Scientist: The binder covers a helical surface of a bacterial 5'-deoxynucleotidase, where alanines and leucines lie between charged residues.
The target sequence is: MPRDALPAMPCSPASASPAAGRNGESPVPSRPSGSPSAHPFGGAAADASPNTSPDTSPDMAPTPGMPPDAAARLLGFLRRAERLKDTTRCAWTTQGRHESTAEHSWRLCLLAMLVRPEYPDLDFERVLRMCVVHDLGEALNGDIPAVEQSPGHGKADDERRDLLTLLGDLSGPARDDIVALWDEYDAASTPEARLVKGLDKLETLLQHTQGANPAGFDYRFNLGYGRAQTDADPLLAALRALVDVDTARLARQRQGGDGAE
The starting design, an 85-residue minibinder, is: GYPPALRRLRYELIVAAGYLLTGDTDRAKKVVQEILNNPELMEEVRRHPRAGRLFAFLVDAVVEGGLDEEDPEELEEILEEFLRS

Folding the sequences together gives this model.
């Protein structure tokens, strides 16, 4: 029963310190109504070449509205974003594998979908898009532990710079939209962003109750982690309380295990 | 679903239990006091035996300044039974 056999240096649950949004100075995001659209198929502007023979070419198929250079840059961005699949978090699956940031973001989206009926006045298309982009700033340098950060607001600025580097030459509405969503999330400036912040903490705390975590994992730290984000909303507070039942049990089991055989 | 007052009571009982389990007795006390000061919620406490048992346990724990060392397991059992109702 190896209580003292410590493997690698443990990460801390505080490594993703709550990103206290920048106070009040975030720009009000512009809000185009409706979903942004790249015409997925069938644009209105057909290529109008005169056609002298019947049914000879696919001129009837619409040309995509997106310029070819923008399409190439879209794929370039997606190739760079693959890094989130390799960026690990201070979290483990039940089978002991390190959780990636991409997997966390996926289950955060699932959680948002499940709670949607309780928030009929929120823009859930925007909530889900914010979930998808919220950790893009972690792709280059990972999730930097809070104890390694300079005092002040250096982490958010570093993550924003990394986001912009990841975006690279991506241009047009897609780039602008990602930056605006990330800034809204980081600032917690809207009810949608505040919901995503709370769900993000819940998803992380839930994973910590499930994972095959290292022997040194500090469950007692989790009892206080993220409360500002989860306690502001009645549903989030209740979900948090249910997760905390498991966190508290795990904390007691780690403390009590030394003497029990 | 639950009638609105019972739904609110069930959420507040869950939240107060979570605060006690995490050691935040001051916030648990605030939630318990809000229930005590709301006649509609107290009527639902009286009407539902499992809510009544959970609420009585929460009140006692708040009065005593938190959970004693063996109380977390008892609260978990009471809460689990409550959630099945």
How do they meet?

Colleague: Every structure and binding effect here is inferred by computation, not observed. The binder's first helix lays Y11, I14 and V15 over target L235, A237, A238 and L242, while its Y19 and T22 reach target R227. The binder's fifth helix approaches target L242, V245 and R252. Each trial modifies the best design so far, the incumbent.

Scientist: The first trial makes two swaps in the fifth helix, E73K and L79Y. E73 forms a salt bridge with target R252, and L79 grazes target V245. Is this a stronger or a weaker candidate?

Colleague: Much weaker, the predictions say, with no reliable placement on the target. Lysine may repel R252, and tyrosine may be too bulky, but the effects can't be separated.

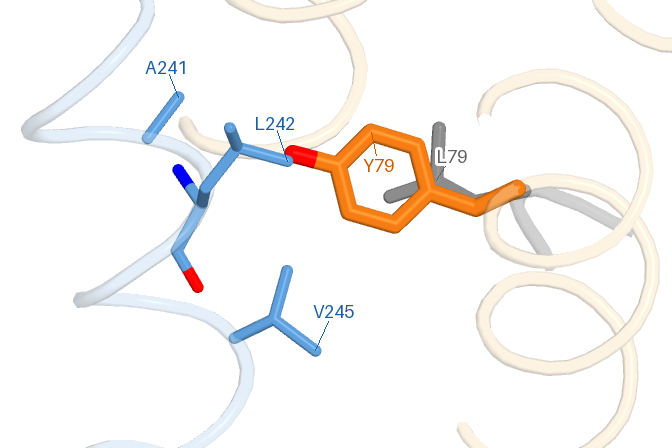
L79Y near target A241, L242 and V245, with the old side chain gray, the new one orange and target residues blue. These views use one predicted model apiece and draw its polar contacts as dashes; only those that persist from model to model count as bonds in the text.

Scientist: Next come Y2M in a loop, R7K in the first helix and Q33E in the second. Only R7 reaches the target, brushing E118. Does this variant bind less well than the incumbent?

Colleague: No, it's predicted to bind better, and all three swaps carry forward. K7 also just brushes E118, while M2 and E33 make no lasting contact, so the contacts don't explain the gain.

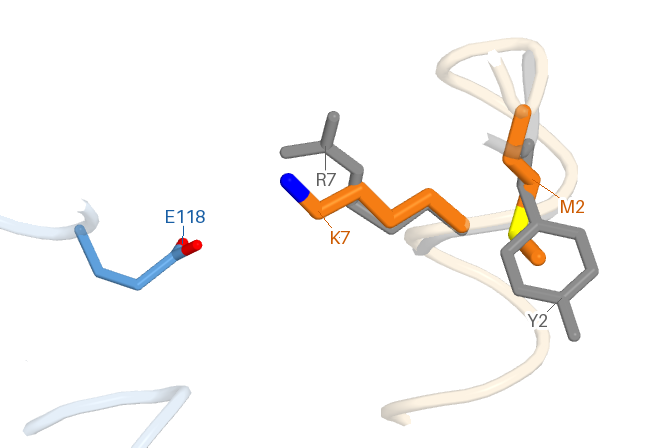
R7K and Y2M, shown with target E118.

Scientist: Binder V15 rests against target A237 and A238, and binder L83 against target L242. Is V15A with L83D an upgrade?

Colleague: No, it's a large predicted downgrade. A15 reaches only A237, and D83 loses L242. Binder K7 and Y11 gain contact with target E118, but Y19 lets go of target R227 and its hydrogen bond to D231. Both swaps remove nonpolar contact, which plausibly accounts for the drop.

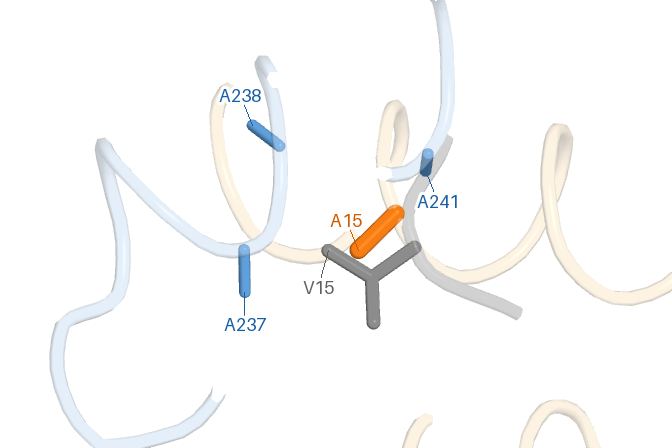
V15A beside target A237, A238 and A241.

Scientist: Now Y11F with E76T. Binder Y11 lies against target L235 and A238, while E76 touches target V245 and pairs with R252. Would binding be weaker or stronger?

Colleague: Far weaker, most likely, since no convincing complex is predicted. Phenylalanine keeps the ring without its hydroxyl, and threonine gives up charge and reach. Either loss could matter.

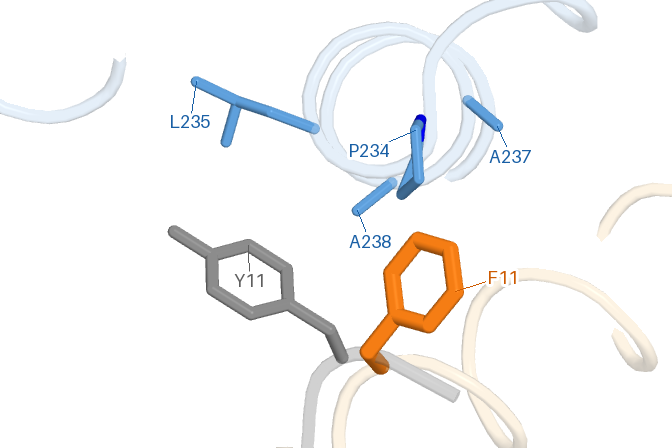
Y11F near target P234, L235, A237 and A238.

Scientist: Take K7R, P72E and E73Y together. Binder K7 skims target E118, P72 leans on target R252, and E73 has its salt bridge there. A stronger candidate or a weaker one?

Colleague: Much weaker, by prediction. E72 forms salt bridges with target R220 and R252, and Y73 rests against R252. However, R7 loses touch with E118, binder Y19 loses its hydrogen bond to target D231, and binder T22 shifts from target D244 toward R227. New salt bridges evidently don't guarantee a better design.

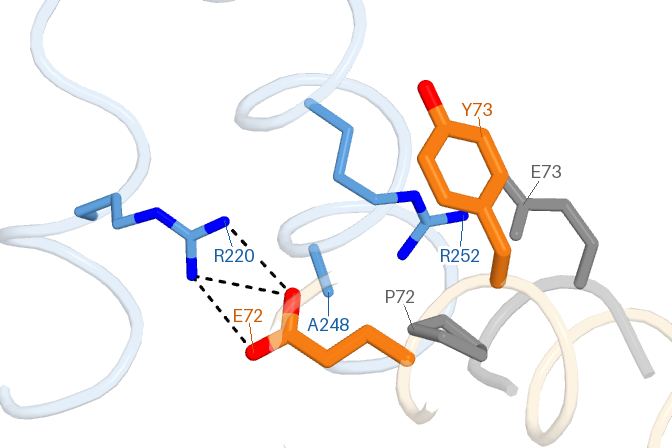
P72E and E73Y with target R220, A248 and R252.

Scientist: Y11L, V15L and Y19W all sit in the first helix. Y11 covers target L235 and A238, V15 covers A237 and A238, and Y19 lies against R227 and D231, hydrogen-bonding to the latter. Does the variant bind less well?

Colleague: Yes, far less well in the predictions. L11 only grazes A238, L15 keeps just A237, and W19 meets both old partners without the hydrogen bond. The replacements are all hydrophobic, so the trouble may be shape or that missing bond.

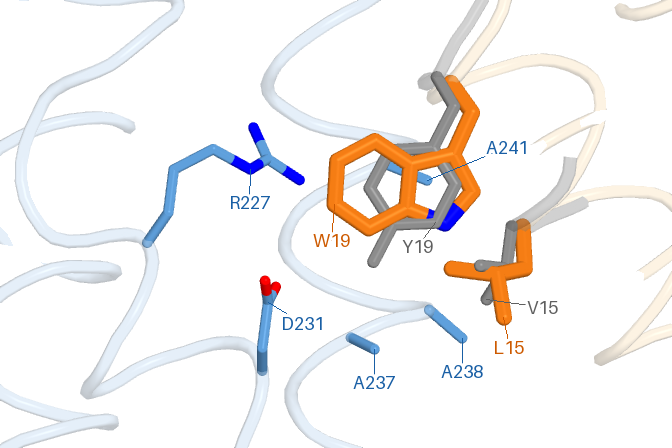
Y19W and V15L with target R227, D231, A237 and A238.

Scientist: Binder G18, in the same helix, makes faint contact with target A241. Is G18E an upgrade?

Colleague: No, the computed result is a severe downgrade, with no trustworthy binding arrangement. Glycine probably lets the helix sit close to the target, leaving little room for glutamate. Target D244 nearby might also repel it.

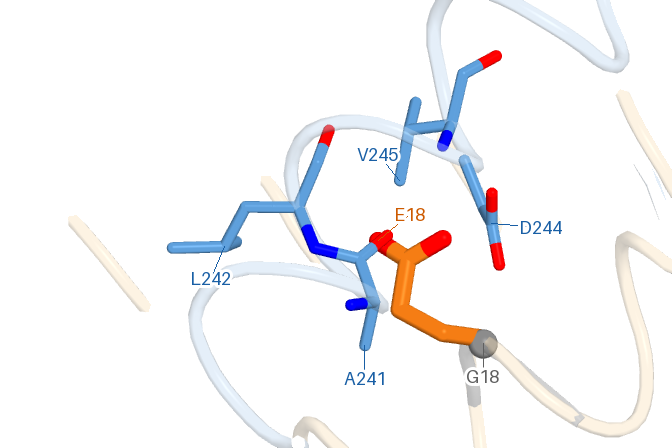
G18E laid onto the earlier design's pose, near target A241, L242, D244 and V245.

Scientist: What about Y19F alone? Binder Y19 lies against target R227 and D231 and hydrogen-bonds to D231. Weaker or stronger?

Colleague: Weaker, the modelling suggests. F19 keeps only slight contact with either residue, and binder E73 loses its salt bridge to target R252. In this design, the hydroxyl seems to help hold the ring in place.

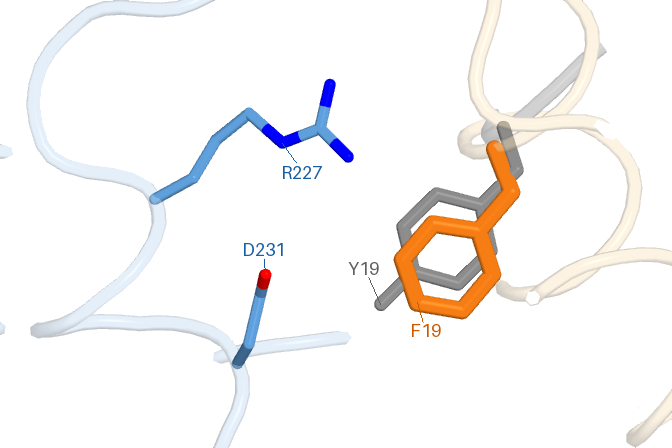
Y19F beside target R227 and D231.

Scientist: G18R puts a positive side chain where the binder's glycine brushes target A241. Does that make a stronger or a weaker candidate?

Colleague: A much weaker one, it seems, again without a dependable predicted complex. Since both charges fare badly, crowding is a likelier explanation than the sign of the charge.

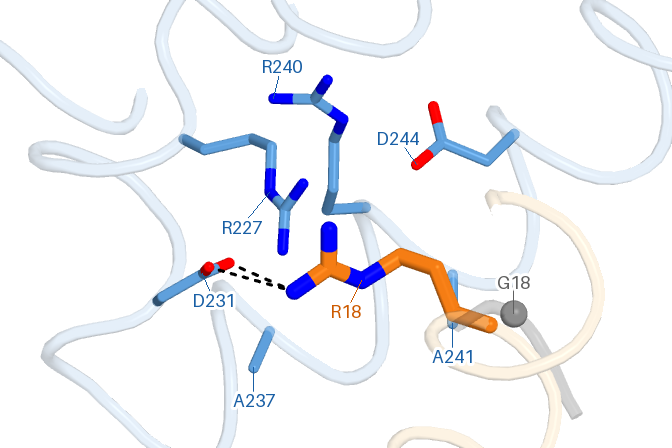
G18R among target R227, D231, A237, R240, A241 and D244.

Scientist: Binder P72 rests against target R252 from the fifth helix. Does P72R bind less well than the incumbent?

Colleague: No, it's expected to bind better, and it becomes the incumbent. R72 lies against R252 despite their shared charge. Binder Y11 gains target P234, while Y19 loses its close contacts with target R227 and D231, including the hydrogen bond. Arginines can stack, and replacing proline may alter the helix, but the contacts offer no clear explanation.

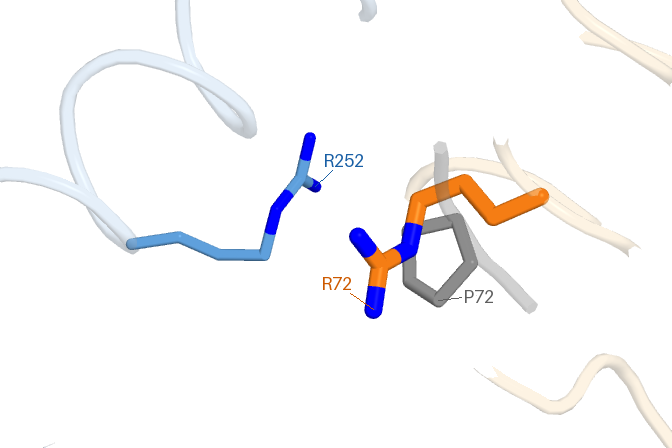
P72R next to target R252.

Scientist: In this incumbent, binder Y11 covers target P234, L235 and A238, and E76 pairs with target R249. Is Y11I with E76Q an upgrade?

Colleague: No, it's predicted to be a big downgrade, and the binder finds no convincing position. Isoleucine lacks the ring's breadth, and glutamine can't form a salt bridge. Either might be responsible.

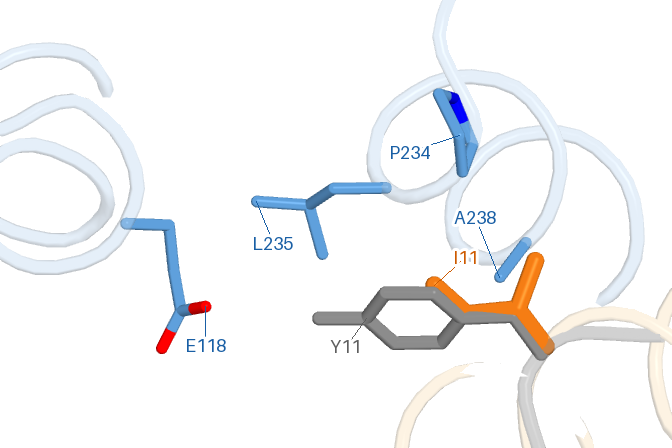
Y11I laid onto the earlier design's pose, near target E118, P234, L235 and A238.

Scientist: Suppose E76Q comes with V15I instead. Binder E76 has that bridge to target R249, and V15 sits against target A237 and A238. Weaker or stronger?

Colleague: Much weaker, according to the predictions. I15 keeps both alanines, while Q76 touches target V245 and lacks the bridge. That casts suspicion on the lost charge, though isoleucine's extra bulk isn't ruled out.

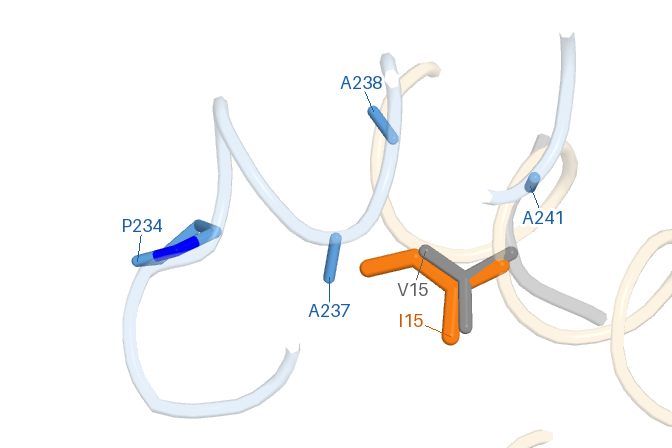
V15I with target P234, A237, A238 and A241.

Scientist: Next are Y11F, E76W and L79W. Binder Y11 spans target P234, L235 and A238, E76 pairs with R249, and L79 lightly meets L242. Is the candidate stronger or weaker?

Colleague: Far weaker, it appears, with no credible predicted placement. The tryptophans may crowd the fifth helix's face, and both the charge at 76 and the hydroxyl at 11 are gone. No single swap can be blamed.

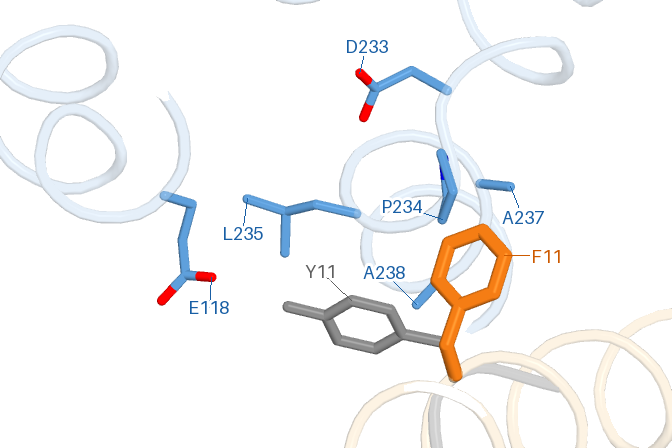
Y11F laid onto the earlier design's pose, near target E118, P234, L235 and A238.

Scientist: Now L9A with Y19F, both in the first helix. L9 has no lasting target contact, and Y19 now only skims target R227 and D231. Does this bind less well?

Colleague: No, predicted binding improves, and both swaps join the incumbent. F19 settles against R227, while A9 stays off the target. Y19F hurt earlier, when it removed a hydrogen bond. That bond is already absent after P72R, so the hydroxyl may have become dispensable. L9A could also contribute.

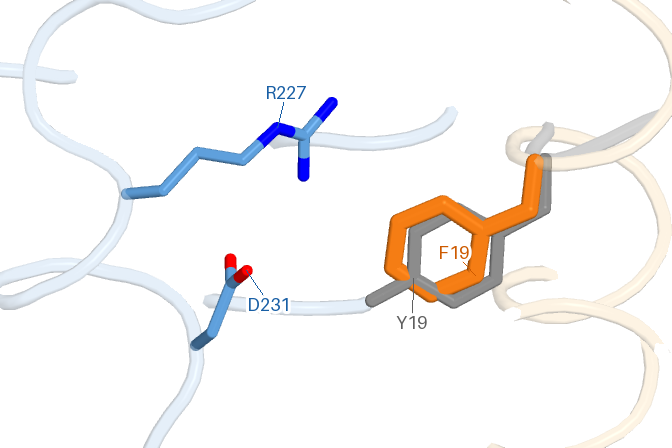
Y19F with target R227 and D231.

Scientist: D60K and V63A are in the fourth helix, and E70R is in the fifth. None of the old residues holds a contact with the target. Is this an upgrade?

Colleague: No, it's predicted to be a sideways move, so the incumbent stays. The new residues also stay clear of the target, which probably explains the tolerance. Binder K7 fits more closely against target E118, without apparent benefit.

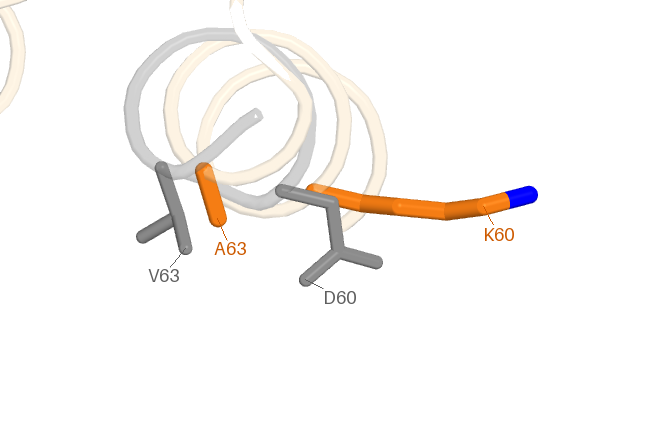
D60K and V63A, with no target residue close enough to draw.

Scientist: Consider K7V, R72N and L79Y. Binder K7 now forms a salt bridge with target E118, R72 lies against R252, and L79 grazes L242. Weaker or stronger?

Colleague: Far weaker, most likely, as the prediction yields no reliable complex. Valine can't form the bridge, asparagine has less reach, and tyrosine may crowd the surface. Every variant with an aromatic ring at 79 fares badly, though each carries other swaps too.

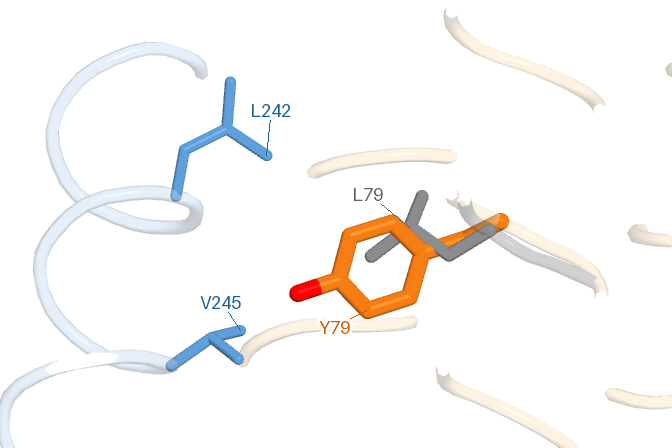
L79Y laid onto the earlier design's pose, near target L242 and V245.

Scientist: Which design comes out best overall?

Colleague: The one carrying Y2M, R7K, L9A, Y19F, Q33E and P72R. Its modelled interface is confident, and it's predicted to bind far better than the start.
Its sequence is: GMPPALKRARYELIVAAGFLLTGDTDRAKKVVEEILNNPELMEEVRRHPRAGRLFAFLVDAVVEGGLDEEDREELEEILEEFLRS

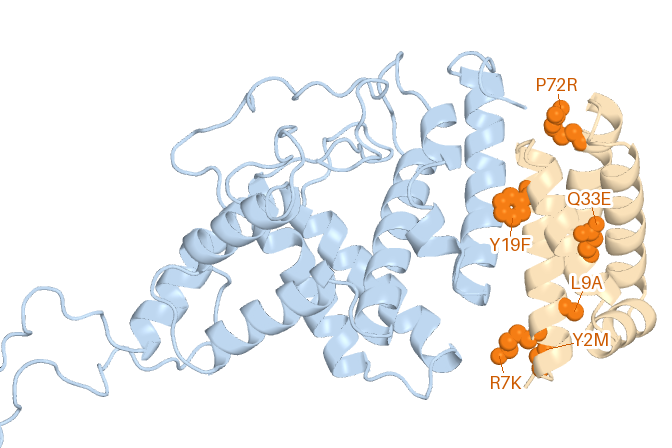
The final complex, with the target pale blue, the binder pale orange and side chains that differ from the start as orange spheres.

Scientist: So what does this target want from a binder?

Colleague: The predictions favor a closely fitting first helix. Binder Y11 spreads its ring over target P234, L235 and A238, while compact, nonpolar I14 and V15 cover A237, A238 and L242. Binder L21 meets target V245, and T22 meets L223, D244 and A248. Glycine at 18 seems to allow that close approach.

At the edges, they favor lysine at 7 beside target E118, arginine at 72 against target R252, and a ring at 19 against target R227. Tyrosine suits 19 while it hydrogen-bonds to target D231, and phenylalanine works in the final design.

They argue most directly against long, charged side chains at 18. More tentatively, because these swaps came in groups, avoid replacing Y11, V15 or the glutamates at 73 and 76, adding an aromatic ring at 79, or putting an acid at 83.